Designing a minibinder against an Asp23/Gls24 family protein

The target was an Asp23/Gls24 family envelope stress response protein from Micrococcales, possibly a single domain of the full protein.

Target sequence: MPSYRVTAAIGLLQPGVAAPDVLPQAVAVAESMTTVEAHDVAVVRGQARVTVRFQADDDQTARRVGWAVLARLDELADISGRSVTRRFGSRWYPVRAQT

The binder was a helical miniprotein of 94 residues.

Starting sequence: MSAEELLQKLKNALDNGNFEEAIKTLEELLKMEEEKFKKEPSKAVEDAINLIKEMIEIAKTLKNEKLSDKERKVLSQSAGLAHEYLWQVIMGNQ

The predicted pose of the binder on its target:
């Protein structure tokens, strides 16, 4: 089954949101829809970047999972740098939007 | 001091804005993870090492730089997200 990932950079949190809860909530959305392979937080130039890696049968399914995760993150924080990518070997390639 | 005790000490230092103590604690964690990597290389330990290094840079920036309120808040929140993930990685490797 193909491997995909969804990533966003996390800006200011919405009022009442605790920083430790952000990654677990993103993971929970993905887990409700498919198999989560991995998740992480990286820091790039002082800004946290949340990534969830998951399985999907095809790009259409992956977009649906990715958008659900991004929608949840958007409820928690100002997010930027949204991406959904597909793994080919050691490289990751963009998944095209709806078209 | 155990990894768990260091992680709790780090959380307390970050929450209290004690960035000198945060840096010292992160340096201790870094040394422990680098030694672990030399004995048993793994992706998880490599990720912890990289994250600790980025958290040191955040703490140094918060300690030493003139920052807007927004910049300070984003850096502090980034450290909080990173700390939660770092805990999972380090304690999951025990």
């Amino acid at each position: 089954m193909p491997s995909y990932r969804v990533t966003a950079a996390i800006g200011l949190l919405q009022p009442g949101v605790a920083a430790p809860d952000v990654l677990p909530q993103a993971v929970a959305v993905a887990e409700s829809m498919t198999t989560v392979e991995a998740h992480d937080v990286a820091v790039v130039r002082g800004q946290a970047r949340v990534t969830v890696r998951f399985q999907a049968d095809d790009d259409q399914t992956a977009r649906r999972v990715g958008w659900a995760v991004l929608a949840r993150l958007d409820e928690l924080a100002d997010i930027s740098g949204r991406s959904v990518t597909r793994r080919f070997g050691s490289r990751w390639y963009p998944v095209r939007a709806q078209t | 001091m155990s990894a768990e005790e260091l992680l709790q000490k780090l959380k307390n230092a970050l929450d209290n804005g004690n960035f000198e103590e945060a840096i010292k604690t992160l340096e201790e964690l870094l040394k422990m993870e680098e030694e672990k990597f030399k004995k048993e290389p793994s992706k998880a330990v490599e990720d912890a090492i990289n994250l600790i290094k980025e958290m040191i840079e955040i703490a140094k920036t918060l300690k030493n730089e003139k920052l807007s309120d927004k910049e300070r808040k984003v850096l502090s929140q980034s450290a909080g997200l990173a700390h939660e993930y770092l805990w999972q990685v380090i304690m999951g490797n025990q």

The site on the target combined strand residues (Ile10 to Leu12, His39 to Val43, Gln47 and Ala48), helical residues (Ala19, Pro20, Val22 and Leu23) and the loop residues Leu13 and Gly46. The binder faced it with helices 3 and 4. Every structure and binding outcome below came from computation, and none from experiment. In each round, a script changed binder residues in the parent sequence, meaning the best design up to that point.

Round 1. Glu84 to Ile and Tyr85 to Leu were made together in helix 4. Glu84 had rested against the target's Pro20, while Tyr85 had covered Leu23, Asp40 and Val41 and hydrogen-bonded to the backbone of His39. On the matter of these changes, predicted binding suffered badly. The variant could not be placed on the target with confidence, and the parent sequence stayed. Leucine cannot supply the tyrosine's hydrogen bond, which may have mattered, but the two changes could not be judged separately.

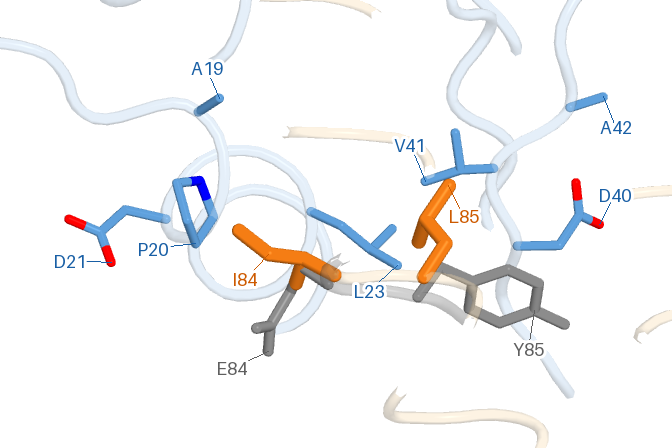
Glu84 to Ile and Tyr85 to Leu, laid onto the parent's pose, with old side chains in gray, new ones in orange and target residues, including Pro20, Leu23 and Val41, in blue. Each close-up shows one of several predicted models, with close polar atoms joined by dashes; the discussion ignores those that don't recur across predictions.

Round 2. Val74 to Pro and Gln77 to Leu altered helix 4 further toward its start. Val74 had touched the target's Leu12, and Gln77 had lain against Leu13 and hydrogen-bonded to its backbone. Our model suggested that the pair severely hindered recognition of the target. No reliable binding arrangement emerged, and both changes were dropped. Proline was the likelier culprit, since it lacks the backbone NH that a helix needs and tends to kink it.

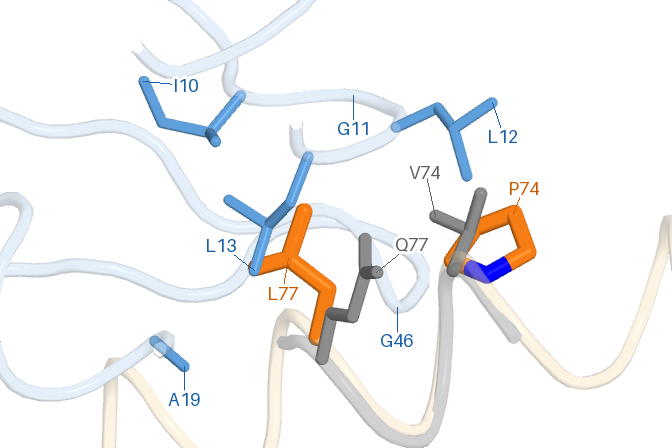
Val74 to Pro and Gln77 to Leu, with the target's Gly11, Leu12 and Leu13.

Round 3. Leu81 to Ile was paired with Glu84 to Ser. Leu81 had sat in a hydrophobic pocket lined by the target's Ile10, Ala19, Val22 and Ala48, with Glu84 nearby on Pro20. In terms of predicted binding, this was an improvement over the parent sequence, and both changes were carried forward. Ile81 kept the leucine's partners and also reached Val41, while Ser84 still touched Pro20. Isoleucine's branching may have suited the pocket better, although removing a charge beside the nonpolar proline could also have helped.

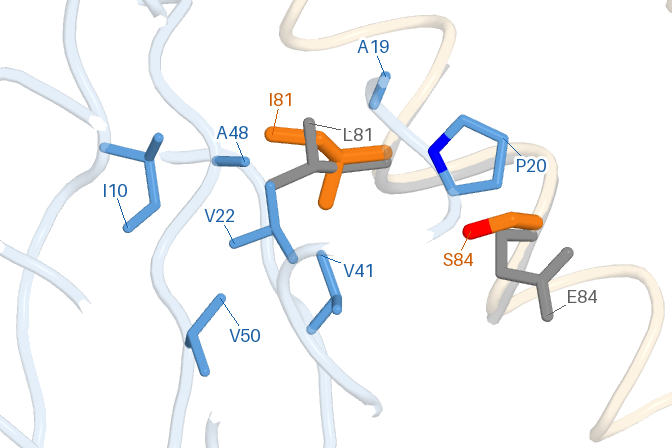
Leu81 to Ile and Glu84 to Ser, with the target's Ile10, Ala19, Pro20, Val22, Val41 and Ala48.

Round 4. Ser78 to Ala came with Ile81 to Asn. Ser78, in helix 4, had hydrogen-bonded to the backbone of the target's Gly46 and Ala48 and touched Gln47 and Ala48, while Ile81 had occupied the pocket. Provided these changes were present, the binder's hold on the target was expected to loosen greatly. The complex became uncertain, and the variant was discarded. Alanine removed a bonding hydroxyl and asparagine brought a polar amide among hydrocarbon side chains, so either could have been responsible.

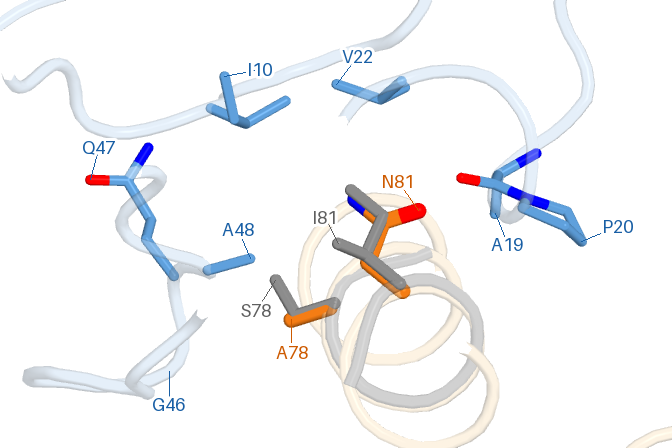
Ser78 to Ala and Ile81 to Asn, laid onto the parent's pose, with the target's Ile10, Val22, Gly46 and Ala48.

Round 5. Ile81 to Glu and Ser84 to Lys replaced the residues contacting the target's pocket and its Pro20, respectively. Once they were made, the modelled interaction was severely undermined. No dependable pose was found, and the parent sequence remained. Burying a carboxylate without a partner is costly because it must shed its water, which made Glu81 the natural suspect, though lysine may have contributed.

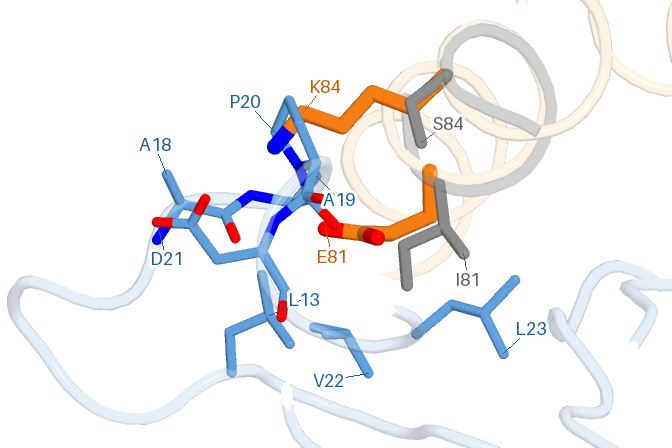
Ile81 to Glu and Ser84 to Lys, laid onto the parent's pose, with the target's Ala19, Pro20, Val22 and Leu23.

Round 6. Glu54 to Phe, in helix 3, accompanied Ile81 to Val. In the parent sequence, Glu54 had touched the target's Val43 and hydrogen-bonded to its backbone, and Ile81 had reached across the pocket from Ile10 to Val41. On the matter of this pair, predicted binding fell sharply. The binder had no well-defined position, and neither change was kept. Valine, one carbon smaller, may have underfilled the pocket, or the phenyl ring may have been too bulky beside Val43.

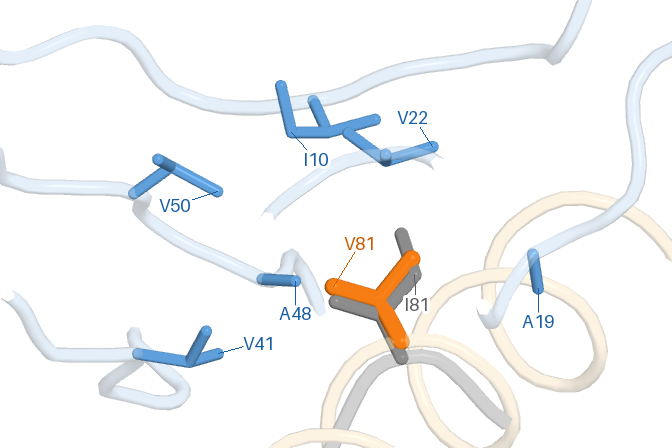
Ile81 to Val, with the target's Ile10, Ala19, Val22, Val41 and Ala48.

Round 7. Ile58 to Val, in helix 3, was combined with Ser78 to Thr. Ile58 had leaned on the target's Val43, and Ser78 had bonded to the backbone of Gly46 and Ala48. Our model suggested that these changes enhanced recognition of the target, and both entered the parent sequence. Thr78 retained the hydrogen bonds and packed against Val43, Gly46, Gln47 and Ala48, whereas Val58 only grazed Val43. Threonine adds a methyl group while keeping a hydroxyl, which plausibly tightened the fit, but the smaller valine may have helped by making room.

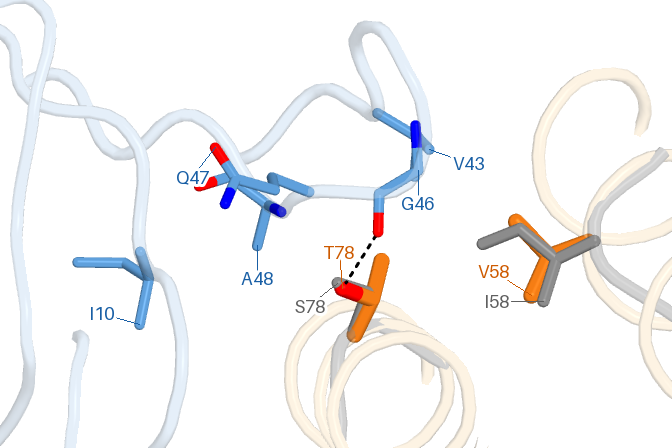
Ile58 to Val and Ser78 to Thr, with the target's Val43, Gly46, Gln47 and Ala48.

Round 8. Gln77 to Tyr and Thr78 to Gln changed adjacent residues. Gln77 had bonded to the backbone of the target's Leu13, and Thr78 to that of Gly46 and Ala48. In terms of predicted binding, this was a large step backward from the parent sequence. The variant lacked a trustworthy pose and was set aside. Glutamine was probably too long for a place where a short side chain met the target's backbone, although the tyrosine's bulk could not be excluded.

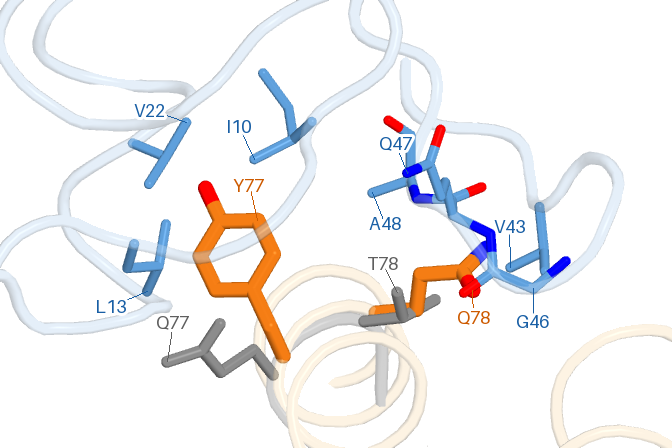
Gln77 to Tyr and Thr78 to Gln, laid onto the parent's pose, with the target's Leu13, Gly46, Gln47 and Ala48.

Round 9. Val74 to Leu and Gln77 to Leu replaced the residues lying against the target's Leu12 and Leu13. With both present, the binder's hold was expected to loosen, and the parent sequence was retained. Leu74 met Gly11 and Gln47 instead of Leu12, and Leu77 lay along Gly11, Leu12 and Leu13 without a hydrogen bond. The binder's Lys70 gained contact with Leu12, but Thr78 lost its bond to Ala48. The leucines may therefore have nudged helix 4 out of position. Since Leu77 allowed a defined complex here, proline looked still more suspect in round 2.

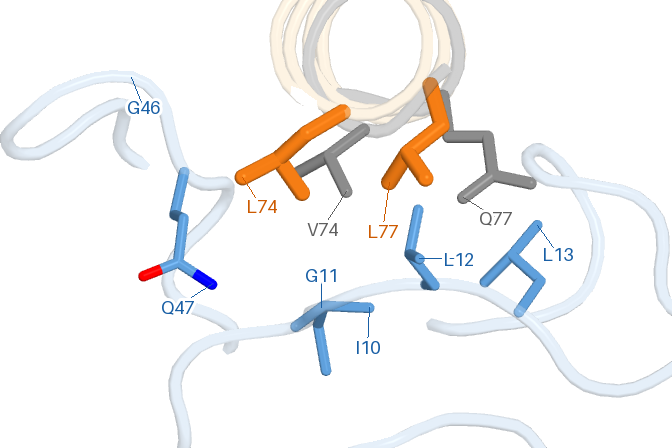
Val74 to Leu and Gln77 to Leu, with the target's Gly11, Leu12, Leu13 and Gln47.

Round 10. Ala82 to Arg and Gln88 to Met were both in helix 4. Ala82 had only brushed the target's Val41 and Val43, and Gln88 had hydrogen-bonded to His39. Once these changes were made, the predicted interaction was greatly weakened, and they were not kept. The binder adopted a different pose, with Met88 in the pocket among Ile10, Ala19, Val22 and Val41, and Arg82 just reaching Gly46. Arginine may not have fitted in the alanine's space, or methionine may have competed with Ile81 for the pocket.

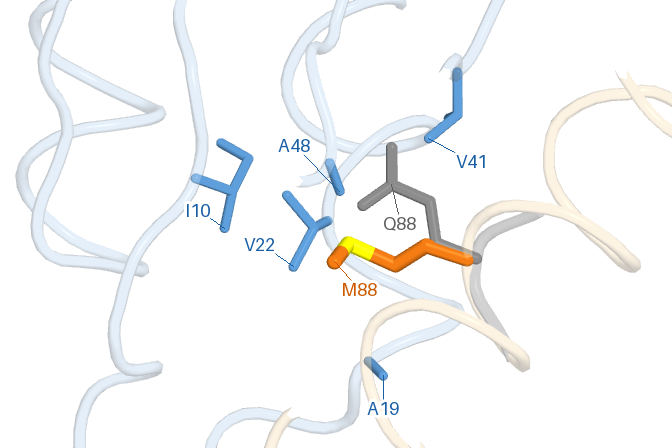
Gln88 to Met, with the old binder laid onto the new pose, and the target's Ile10, Ala19, Val22, Val41 and Ala48.

Round 11. Glu54 to Asp was paired with Gly80 to Ala, in helix 4. Glu54 had bonded to the backbone of the target's Val43, and Gly80 had made slight contact with Ala19. On the matter of these changes, predicted binding was essentially unaffected, so the parent sequence stayed. Asp54 touched Val43 without the hydrogen bond, and Ala80 remained marginal to Ala19. Ile81 lost contact with Val22, and Tyr85 no longer packed against His39. These contacts seemed dispensable, unless alanine's greater preference for helices offset their loss.

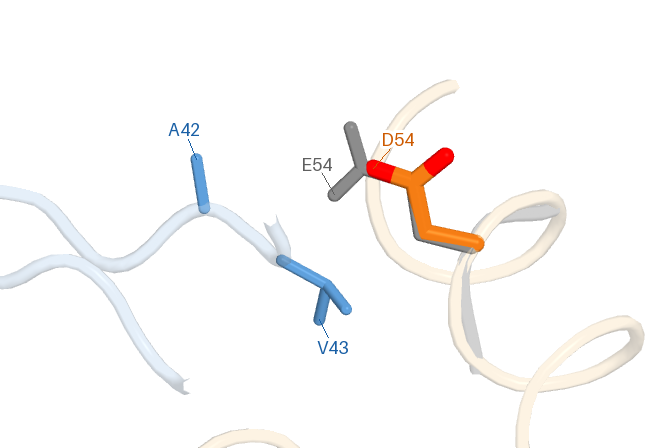
Glu54 to Asp, with the target's Ala42 and Val43.

Round 12. Lys73 to Val and Gln77 to Ser shortened two side chains in helix 4. Lys73 had touched the target's Leu12, and Gln77 had bonded to the backbone of Leu13. Our model suggested that the pair did not appreciably affect recognition, and it was not adopted. Val73 still met Leu12 and Ser77 still met Leu13, but the hydrogen bond was gone. That bond apparently contributed little, so its loss alone was unlikely to explain rounds 2, 8 and 9.

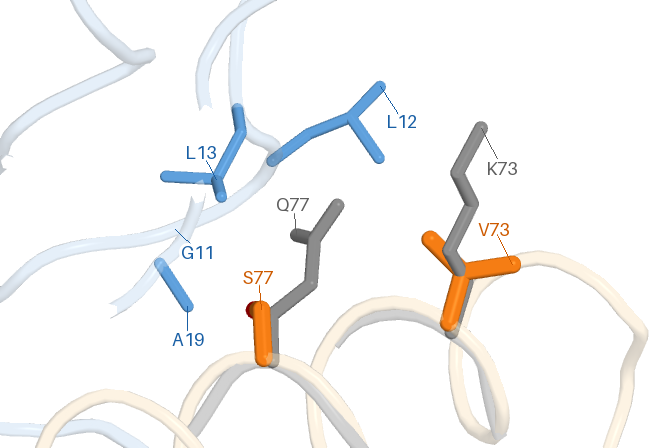
Lys73 to Val and Gln77 to Ser, with the target's Leu12 and Leu13.

Round 13. Tyr85 to Glu came with Gln88 to Lys. Both old residues had hydrogen-bonded to the target's His39, and Tyr85 had also covered Leu23, Asp40 and Val41. In terms of predicted binding, this was neither a gain nor a loss, and the parent sequence stood. Glu85 bonded to His39 and touched Asp40 and Val41, while Lys88 only skimmed Pro24 and His39. The binder's Val58 settled against Val43. An aromatic ring thus seemed optional at position 85, perhaps because glutamate still offered His39 a polar partner.

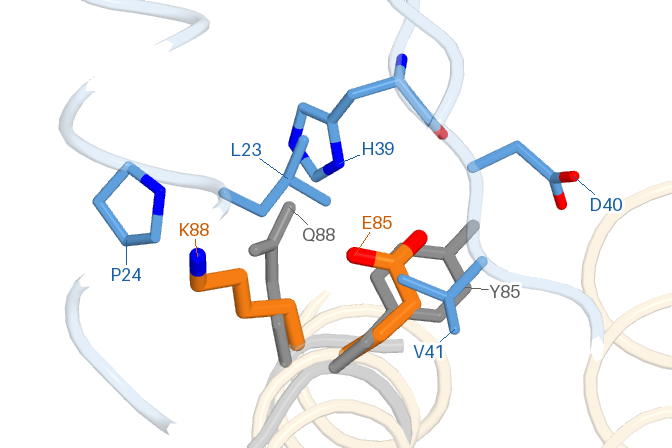
Tyr85 to Glu and Gln88 to Lys, with the target's Pro24, His39, Asp40 and Val41.

Round 14. Ile81 to Tyr and Tyr85 to Met replaced the residue in the target's pocket and the one bonded to the backbone of His39. Provided both were present, the binder's hold was expected to loosen drastically. The complex could not be modelled with confidence, and the variant was dropped. Tyrosine was probably too large for the pocket, and methionine, like leucine in round 1, offered His39 no good hydrogen bond.

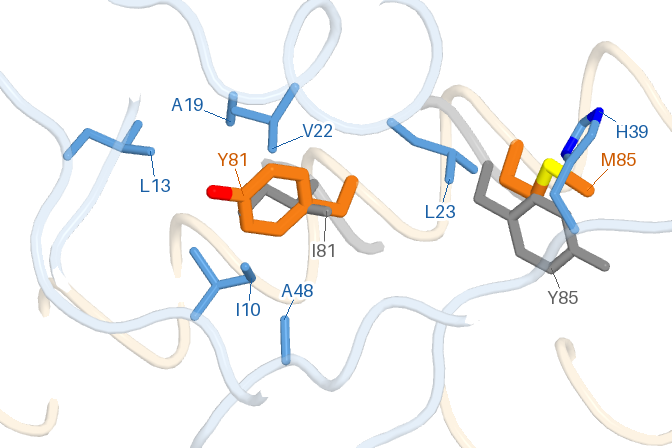
Ile81 to Tyr and Tyr85 to Met, with the target's Ile10, Val22, Leu23 and His39.

Round 15. Leu51 to Trp, in helix 3, accompanied Ser84 to Tyr. Leu51 had lightly touched the target's Val41, Ala42 and Val43, and Ser84 had rested on Pro20. Once these changes were made, the modelled interaction was strongly undermined, and neither was retained. Trp51 pressed against the leucine's former neighbors, and Tyr84 spread over Pro20, Leu23 and Pro24. The binder's Val58 and Lys70 also gained contact with Val43 and Leu12, respectively. However, Glu54 and Tyr85 lost their bonds to the target's backbone, suggesting that the large rings shifted the helices despite the added packing.

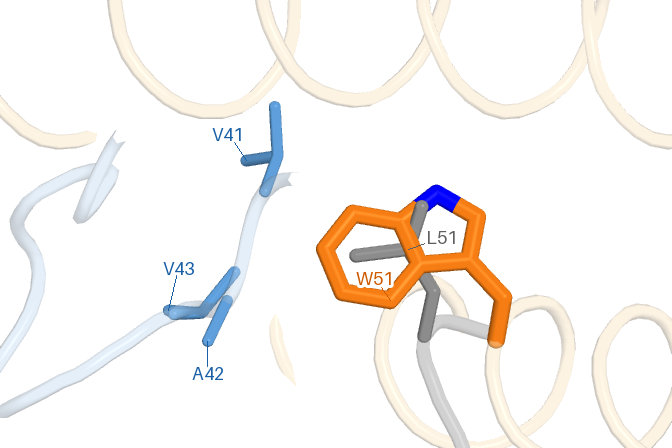
Leu51 to Trp, with the target's Val41, Ala42 and Val43.

Round 16. Gln77 to Asp and Gln88 to Glu introduced acids where the old residues had bonded to the target's Leu13 backbone and His39. On the matter of this pair, predicted binding was about unchanged, and the parent sequence stayed. Asp77 touched Leu13 without a hydrogen bond, while Glu88 bonded to and packed against His39. Both positions probably lay exposed enough to tolerate charge.

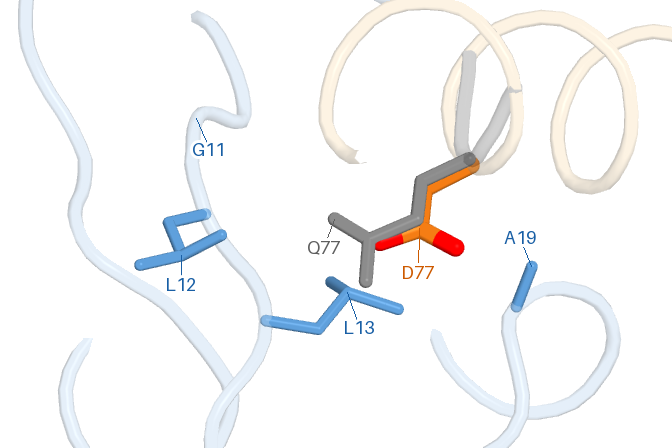
Gln77 to Asp, with the target's Gly11, Leu12, Leu13 and Ala19.

The best design overall was that of round 7, carrying Ile58 to Val, Ser78 to Thr, Leu81 to Ile and Glu84 to Ser. Its interface was modelled with confidence, and its predicted binding was far better than the starting design's.

Final sequence: MSAEELLQKLKNALDNGNFEEAIKTLEELLKMEEEKFKKEPSKAVEDAINLIKEMIEVAKTLKNEKLSDKERKVLSQTAGIAHSYLWQVIMGNQ

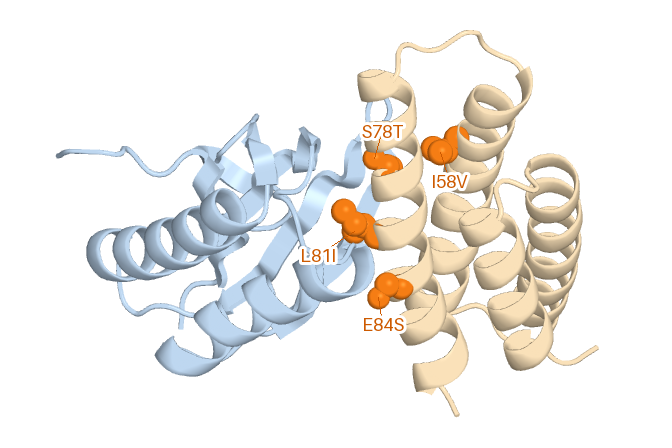
The whole final complex, with the target in pale blue, the binder in pale orange and the side chains that differ from the start as orange spheres.

Because changes always came in pairs, preferences at single positions remained inferences. The predictions favored an interface carried by helix 4. Binder position 81 suited a medium-sized aliphatic residue, isoleucine or leucine, in the pocket around the target's Ile10, Ala19, Val22, Val41 and Ala48. Every variant with a polar, charged, smaller or aromatic residue there fared far worse. Position 78 suited a short hydroxyl-bearing side chain, threonine in the best design, bonded to the backbone of the target's Gly46 and Ala48. Position 85 suited tyrosine or glutamate, either able to hydrogen-bond with the target's His39.

Around this core, the predictions favored valine at binder position 74 and serine at 84, and tolerated an acid at 54, lysine or valine at 73, and several polar residues at 77 and 88. They argued against proline within helix 4, bulky replacements at 51, 54, 82 or 84, and added hydrophobic contact that came at the cost of the existing fit.